Scientist: The target is a phage tail protein from Macrococcus: MAKQIELTVDYEKGTKKVFKMKVLTGLHTMRAMRLGAKLEKLNDSKDKEAVLSEIDLIEELLDLITDAYKEQFTKDEMLEGISQSDFYDVLQEQLAMIAAPDIQSKDTKDFLEKKKN

The starting nanobody, numbered sequentially, is: DVQLVESGGGLVQPGGSLRLSCAYSGSGIRLKGADWYRQAPGKERELVAGIVRQYSTSADSTNYADSVKGRFTISRDSAKNTVYLQMNSLKPEDTAVYYCNAELRRGFGLNNYWGQGTQVTVSS

Predicted starting complex, target first:
């Protein structure tokens, strides 16, 4: 799986552009894994304060993503380039890309593992 | 709140075709992926086909069991909240109850849901 993002850059024409991640370091991996763990813990919480924590985690995730792309786009440009309905899916996909080496290999491995117990 | 319903099963002659549907519904949910399973009498449930949405590329990721590759096609229509399994060149050994398992997202939450199954019978 290519480590990239597709963003709408011209709403009038519906033009989209693909940006590719730059070289990632172990620091990116550690930040992504830490964020992933926090988001998983948040989903298990039914606490009303979880909403404020979610916003903070989303802001941290946006910082991580824009850093992984070496500021080829700003946080505002990324947010404007993602449809409202795809927001969580796109962010989760980007987090997984930063944390793991290959989503397509993972998807194939997951399918084969589902065939076992 | 979440509901998943299979349909499209039935009786068909060998060499025939059927299209199974897996319709999902619920407030604020979005499909991440889905799998079709089948279980014949006296046998273990087996994975038949899977589809996973990808947002960074133009195409979904699909996978098939060797026994159905080339004959079955999994697809989706997000406007109709439905996943399909097109089954062509059906054989008696395809006779089974077919189950859809959908992975549905709400916010960052992601859960799997099962339908009740639809019977497919291929008989000469």
């Amino acid at each position: 799986m290519a480590k990239q993002i597709e963003l709408t850059v011209d709403y009038e024409k519906g033009t989209k552009k693909v940006f590719k991640m730059k070289v990632l370091t172990g620091l990116h991996t550690m930040r992504a894994m830490r964020l992933g763990a926090k988001l998983e813990k948040l989903n298990d919480s039914k606490d009303k304060e979880a909403v404020l924590s979610e916003i903070d985690l989303i802001e941290e995730l946006l910082d991580l993503i824009t850093d992984a792309y070496k500021e080829q786009f700003t946080k505002d440009e990324m947010l404007e380039g993602i449809s409202q309905s795809d927001f969580y899916d796109v962010l989760q996909e980007q987090l997984a890309m930063i944390a793991a080496p290959d989503i397509q290999s993972k998807d194939t491995k997951d399918f084969l593992e589902k065939k076992k117990n | 709140d979440v509901q998943l319903v299979e349909s499209g099963g039935g009786l068909v002659q060998p060499g025939g075709s059927l299209r199974l549907s897996c319709a999902y519904s619920g407030s604020g949910i979005r499909l991440k992926g889905a799998d079709w399973y089948r279980q014949a009498p006296g046998k273990e449930r087996e994975l038949v086909a899977g589809i996973v949405r990808q947002y960074s590329t133009s195409a979904d990721s699909t996978n098939y069991a060797d026994s159905v590759k080339g004959r079955f096609t999994i697809s989706r229509d997000s406007a109709k909240n439905t996943v399909y399994l097109q089954m062509n060149s059906l054989k008696p050994e395809d006779t089974a109850v077919y189950y859809c398992n959908a992975e549905l997202r709400r916010g960052f939450g992601l859960n799997n849901y099962w339908g009740q199954g639809t019977q497919v019978t291929v008989s000469s």

Colleague: All structures and binding effects here are computational predictions, not experimental measurements.

Scientist: How does predicted affinity change on swapping the binder's glutamate 103 to aspartate?

Colleague: It rises. The starting design has no reliable placement on the target, whereas Asp103, in CDR3, forms a salt bridge with target Lys106. The shorter side chain may position the same charge better. This variant becomes the parent for further swaps.

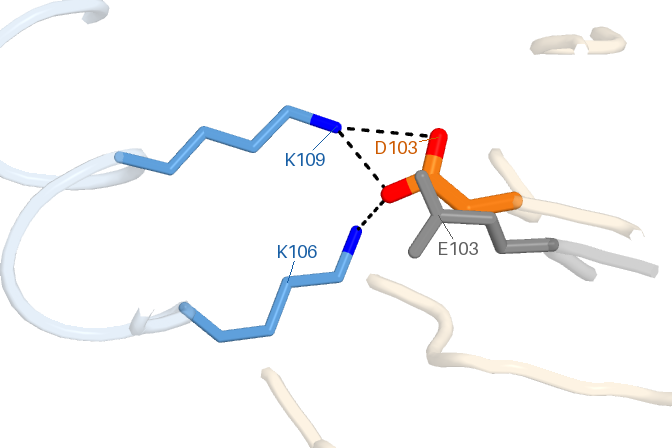
Glutamate 103 to aspartate, with the old side chain gray, the new one orange, and target Lys106 and Lys109 blue. Dashes in these pictures mark polar contacts in a single prediction; the text goes by what most predictions agree on, which may be fewer bonds.

Scientist: Is glutamine 54 to isoleucine, in CDR2, bad news for binding?

Colleague: No, predicted binding rises, and the swap stays. Gln54 grazes target Met1 and Glu93, and Ile54 only Glu93. The binder shifts, though, and its Ser58 gains a hydrogen bond to target Glu6, so the benefit may be indirect.

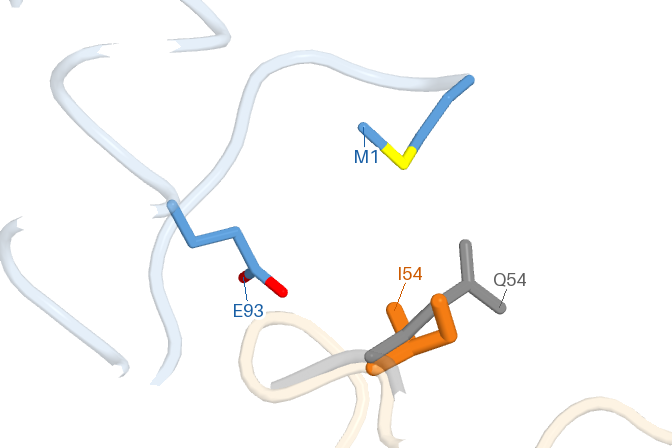
Glutamine 54 to isoleucine, with target Met1 and Glu93.

Scientist: Is the serine 56 to lysine variant a poorer binder than the parent?

Colleague: Yes, it is predicted to be far poorer. In CDR2, Ser56 rests against target Gln4, and its backbone hydrogen-bonds to Gln4 and Glu93. With lysine, no dependable pose emerges, perhaps because this snug site lacks room.

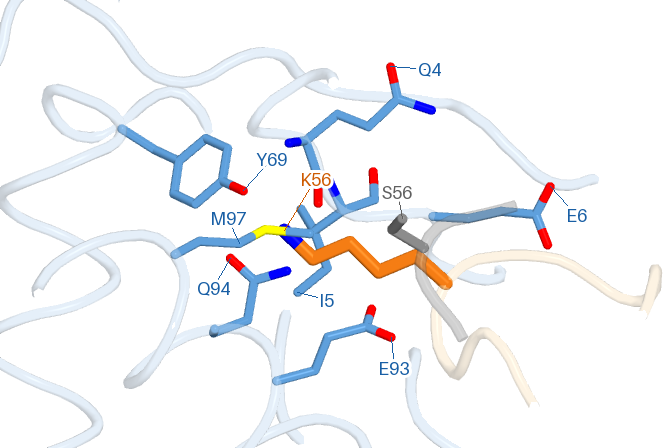
Serine 56 to lysine, overlaid on the parent's pose, with target Gln4, Glu6 and Glu93.

Scientist: Is arginine 53 to tyrosine an upgrade or a downgrade?

Colleague: A large predicted downgrade. This CDR2 arginine only brushes target Glu93, yet the variant has no convincing placement. So slight a contact doesn't explain the loss.

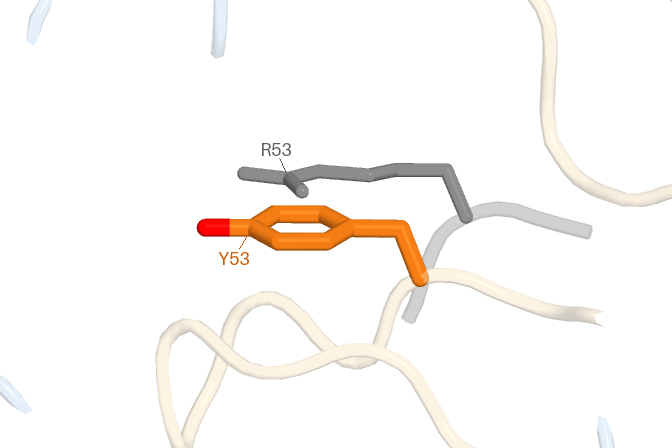
Arginine 53 to tyrosine, with no target residue close enough to draw.

Scientist: What does glycine 109 to alanine do to predicted affinity?

Colleague: It holds about steady, so the parent stays. The pose shifts, and this CDR3 position goes from skimming target Asn43 to packing against it, apparently to little benefit.

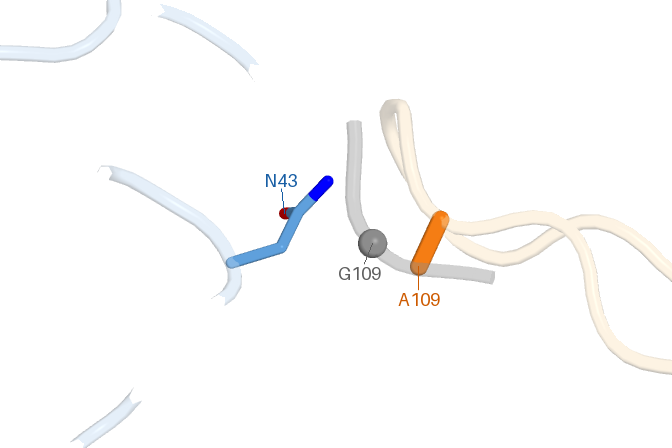
Glycine 109 to alanine, with target Asn43.

Scientist: Does serine 58 to leucine hurt binding?

Colleague: Yes, predicted binding suffers badly. Leucine has no hydroxyl to replace this CDR2 serine's hydrogen bond to target Glu6, and the binder finds no reliable pose. A greasy group probably suits that carboxylate poorly.

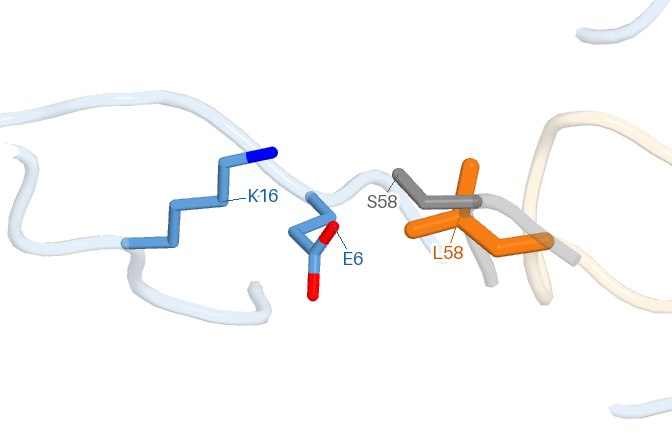
Serine 58 to leucine, with target Glu6 and Lys16.

Scientist: Does tyrosine 55 to proline, together with glycine 109 to lysine, make a poorer binder?

Colleague: Yes, far poorer in the predictions. In CDR2, Tyr55 lies against target Asp86, Asp89, Val90 and Glu93, hydrogen-bonding to Asp89 and, through its backbone, to Glu93. Binder Gly109 merely grazes target Asn43. The variant lacks a convincing pose, but this pair alone can't show which swap is responsible.

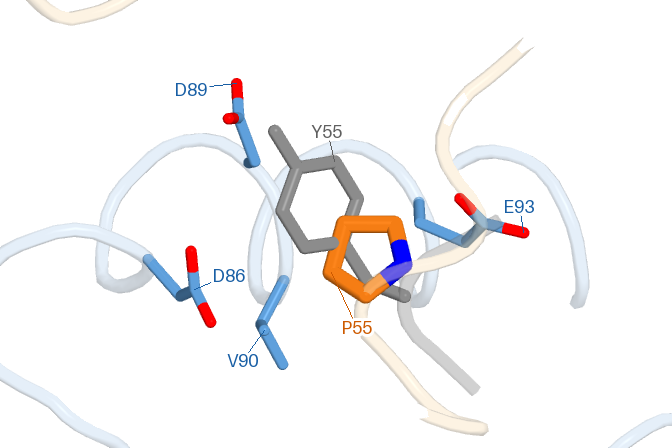
Tyrosine 55 to proline in the double variant, with target Asp86, Asp89, Val90 and Glu93.

Scientist: And tyrosine 55 to proline alone: upgrade or downgrade?

Colleague: A large predicted downgrade, again without a reliable pose, so proline alone suffices. It removes both the aromatic ring and the backbone NH, which plausibly undoes the grip on that target helix.

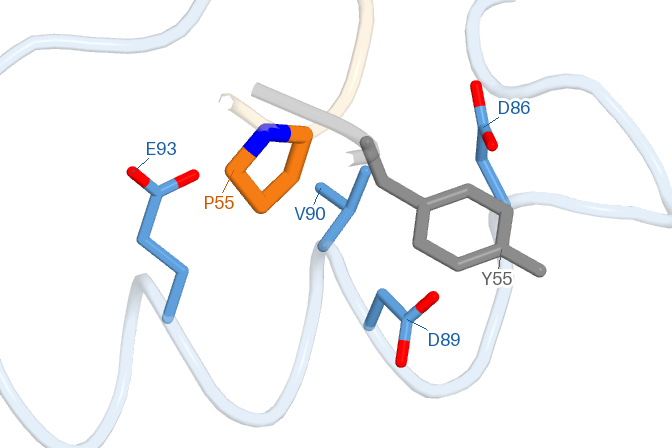
Tyrosine 55 to proline alone, with target Asp86, Asp89, Val90 and Glu93.

Scientist: Describe the change in predicted affinity from aspartate 103 to leucine.

Colleague: It falls. In the current parent, Asp103 has no consistent target contact, and leucine makes none either. The pose shifts, but direct contacts don't account for the drop.

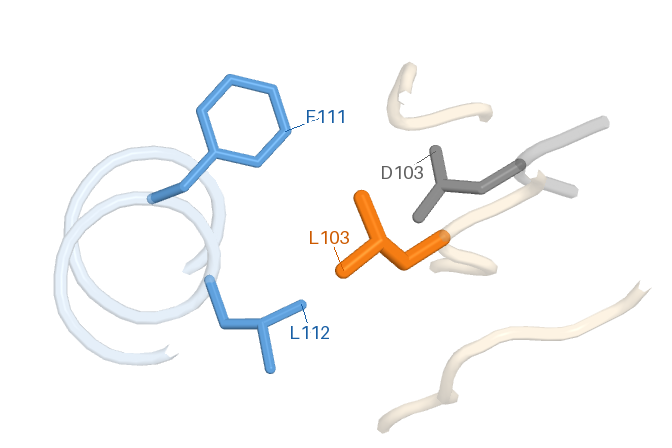
Aspartate 103 to leucine, with target Phe111 and Leu112.

Scientist: Is phenylalanine 108 to valine bad news?

Colleague: Yes, predicted binding drops sharply. In CDR3, Phe108 nestles among target Leu39, Glu54, Ile58, Tyr88, Leu91 and Gln92. Valine yields no dependable pose, probably because it is too small to fill this largely hydrophobic pocket.

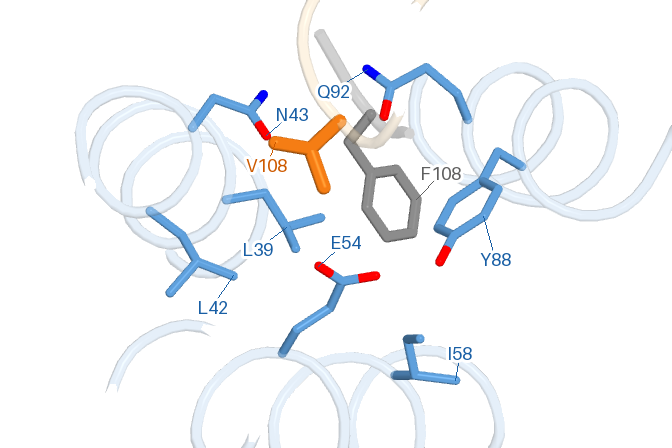
Phenylalanine 108 to valine, overlaid on the parent's pose, with target Leu39, Ile58, Tyr88 and Gln92.

Scientist: Is the leucine 104 to phenylalanine variant a poorer binder than the parent?

Colleague: No, it is predicted to be better, and becomes the parent. Neither residue at this CDR3 position touches the target consistently. As the pose shifts, binder Arg30 and Asp103 gain salt bridges to target Asp86 and Lys114 respectively, while binder Tyr55 stops packing against target Glu93. The ring may help by reshaping its loop.

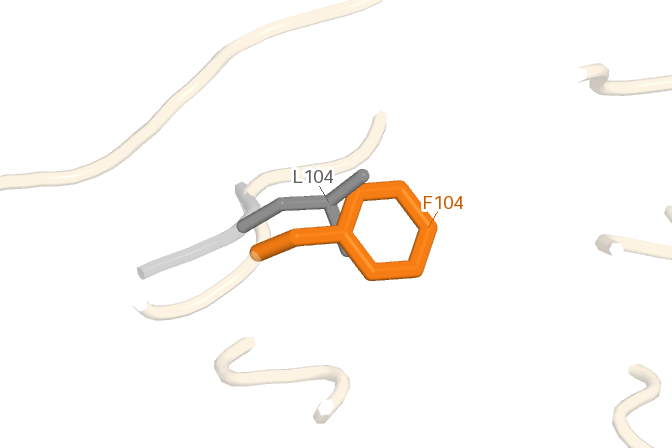
Leucine 104 to phenylalanine, with no target residue near enough to draw.

Scientist: Is asparagine 101 to tryptophan plus glycine 107 to methionine an upgrade or a downgrade?

Colleague: A steep predicted downgrade. In CDR3, position 101 goes from no lasting contact to brushing target Lys109 and Lys115. Met107 presses on target Tyr88, which glycine only grazes, and its backbone hydrogen-bonds to target Gln92. The binder shifts, gaining polar contacts through Lys32 and Ser56, but Tyr55 loses its hydrogen bond to target Asp89 and its packing against Val90. Neither swap can be singled out.

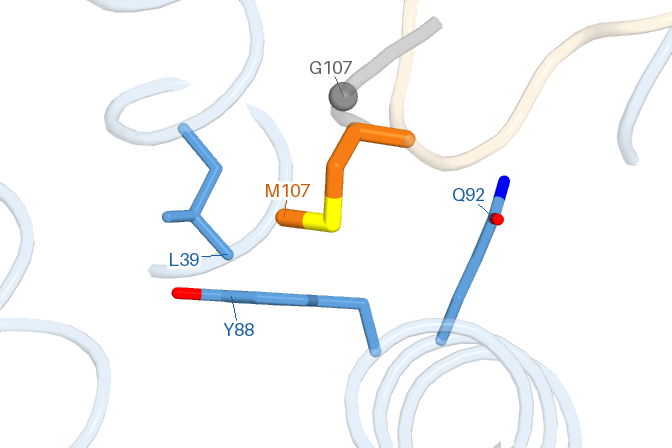
Glycine 107 to methionine, with the parent overlaid on the new pose, and target Leu39, Tyr88 and Gln92.

Scientist: How does predicted affinity respond to isoleucine 54 to valine with arginine 105 to tyrosine?

Colleague: It falls a long way, with no credible pose. Ile54 only skims target Glu93, while Arg105, in CDR3, lies against target Tyr88, Asp89 and Gln92 and forms a salt bridge with Asp89. Losing that charge is a plausible cause, though the swaps aren't separated.

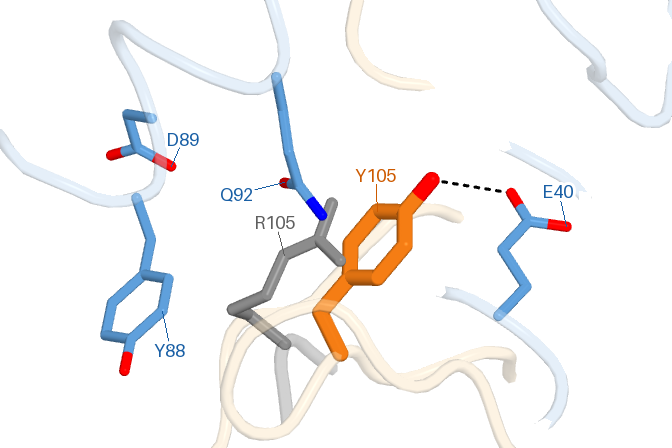
Arginine 105 to tyrosine, with target Tyr88, Asp89 and Gln92.

Scientist: Does binding suffer with phenylalanine 108 to alanine?

Colleague: Yes, the predicted loss is large. Of the target pocket, which now includes Leu61, alanine reaches only Tyr88. The binder shifts and trades polar contacts elsewhere. As with valine, too little hydrophobic bulk seems the likely problem.

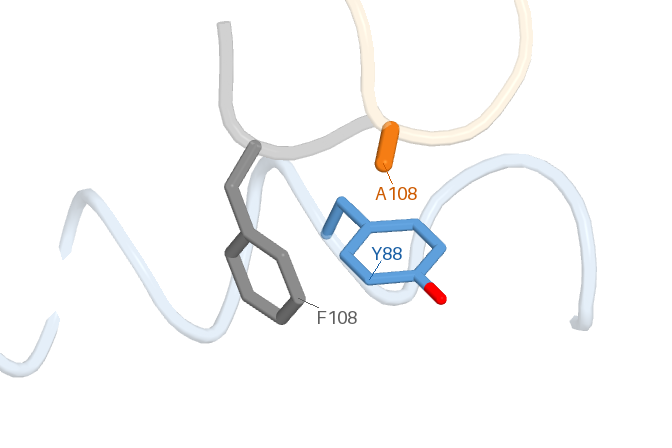
Phenylalanine 108 to alanine, with the parent overlaid on the new pose, and target Tyr88.

Scientist: Does tyrosine 55 to arginine give a poorer binder?

Colleague: Yes, a far poorer one by prediction. Tyrosine packs against target Asp86, Asp89 and Val90, while arginine gives no reliable placement despite the acidic surroundings. Taken with proline, this suggests the ring's fit matters more than opposite charge.

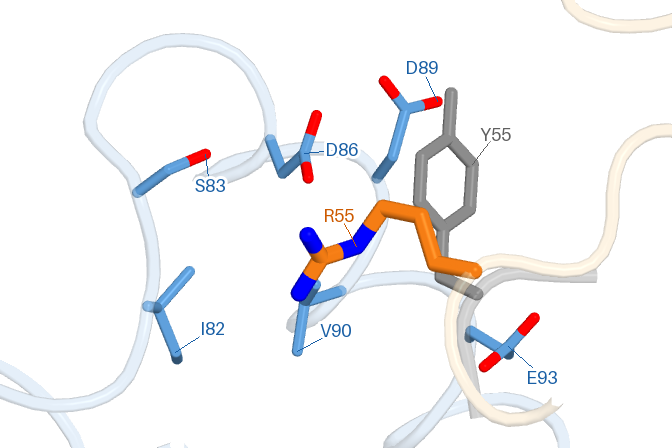
Tyrosine 55 to arginine, overlaid on the parent's pose, with target Asp86, Asp89, Val90 and Glu93.

Scientist: Glycine 50 to asparagine with serine 56 to threonine, both in CDR2: upgrade or downgrade?

Colleague: A major predicted downgrade. Asn50 packs against target Phe111, which glycine hardly reaches. Thr56 adds contacts with target Met97 and Glu93 but lacks serine's backbone bond to Gln4. Binder Lys32 gains a salt bridge, while Tyr55 and Ser58 lose their hydrogen bonds to target Asp89 and Glu6. Added bulk at either position may disturb the loop.

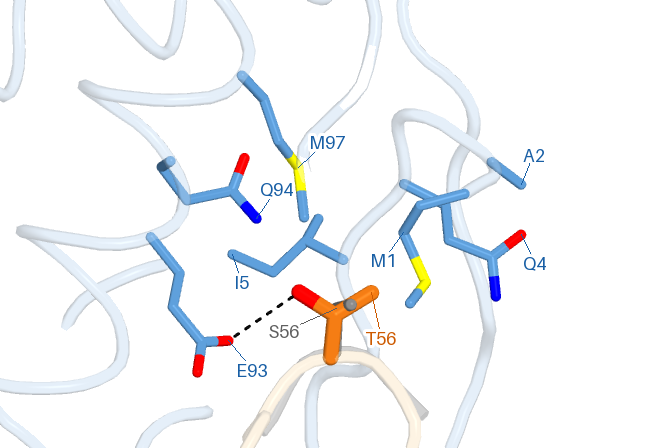
Serine 56 to threonine, with target Gln4, Glu93 and Met97.

Scientist: What happens to predicted affinity with lysine 32 to proline?

Colleague: It falls steeply. In CDR1, Lys32 lightly touches target Asp89 and Glu93, and proline makes no lasting contact. Losing a positive charge near those acids, or constraining the backbone, could be responsible.

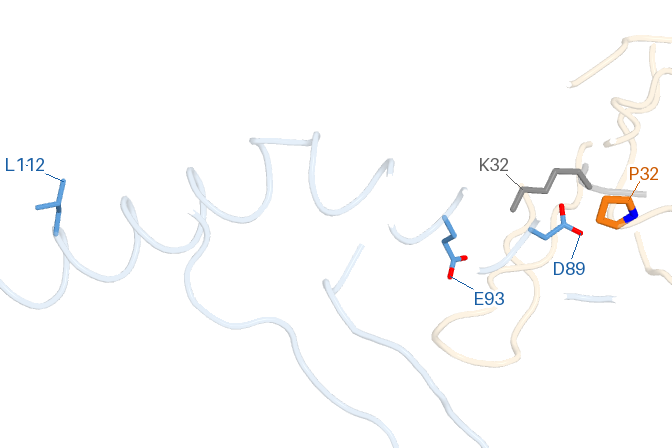
Lysine 32 to proline, with target Asp89, Glu93 and Leu112.

Scientist: Is arginine 30 to lysine with isoleucine 54 to tyrosine bad news?

Colleague: No, good news: predicted binding rises, and both are kept. In CDR1, Lys30 retains arginine's salt bridges to target Asp86 and Asp89 and its hydrogen bond to the Ser85 backbone, while packing against Asp89 instead of Ser85. Tyr54 spreads across target Met1, Glu93 and Asp107, where isoleucine only grazes Glu93. That may help, though neither swap is isolated.

Elsewhere, binder Lys32 pairs with target Glu93, binder Ser56 trades its bond to target Gln4 for bonds to Glu6 and Gln94, and binder Tyr55 loses its bond to target Asp89 and its packing against Val90. Much poorer variants show these changes too, so they alone don't explain the gain.

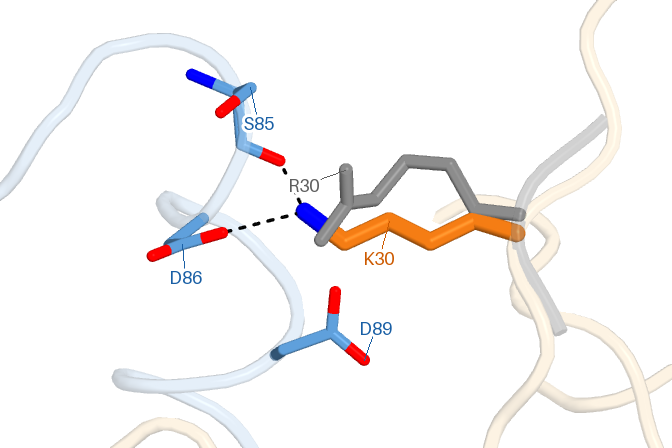
Arginine 30 to lysine, with target Ser85, Asp86 and Asp89.

Scientist: Which design is best overall?

Colleague: This last one, predicted to bind far better than the start. It carries Lys30, Tyr54, Asp103 and Phe104: DVQLVESGGGLVQPGGSLRLSCAYSGSGIKLKGADWYRQAPGKERELVAGIVRYYSTSADSTNYADSVKGRFTISRDSAKNTVYLQMNSLKPEDTAVYYCNADFRRGFGLNNYWGQGTQVTVSS

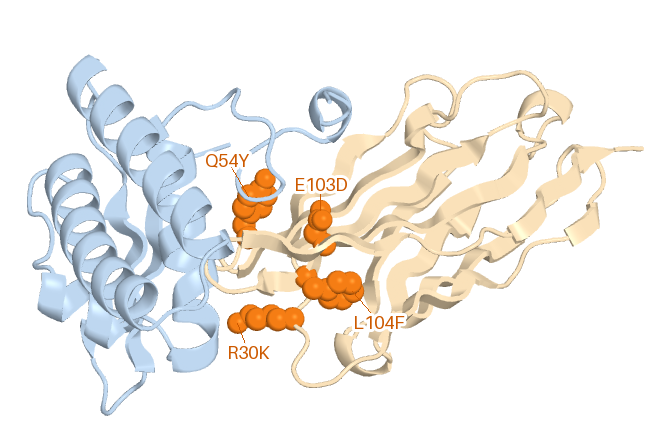
The final complex, target pale blue and binder pale orange, with side chains that differ from the start as orange spheres.

Scientist: What does this target want from a binder?

Colleague: The predictions favor a large hydrophobic ring at binder position 108, filling the pocket around target Leu39, Ile58 and Tyr88. They favor positive side chains at 30, 32 and 105, facing the target's acidic helix at Asp86, Asp89 and Glu93. In CDR2, they favor tyrosines at 54 and 55 for packing, and small, hydrogen-bonding serines at 56 and 58. Binder Arg53, Asp103 and Phe104 are also preferred, for less clear reasons.

They disfavor shrinking 108, proline at 32 or 55, arginine at 55, and bulky replacements for those serines. Extra contacts alone don't guarantee better predicted binding.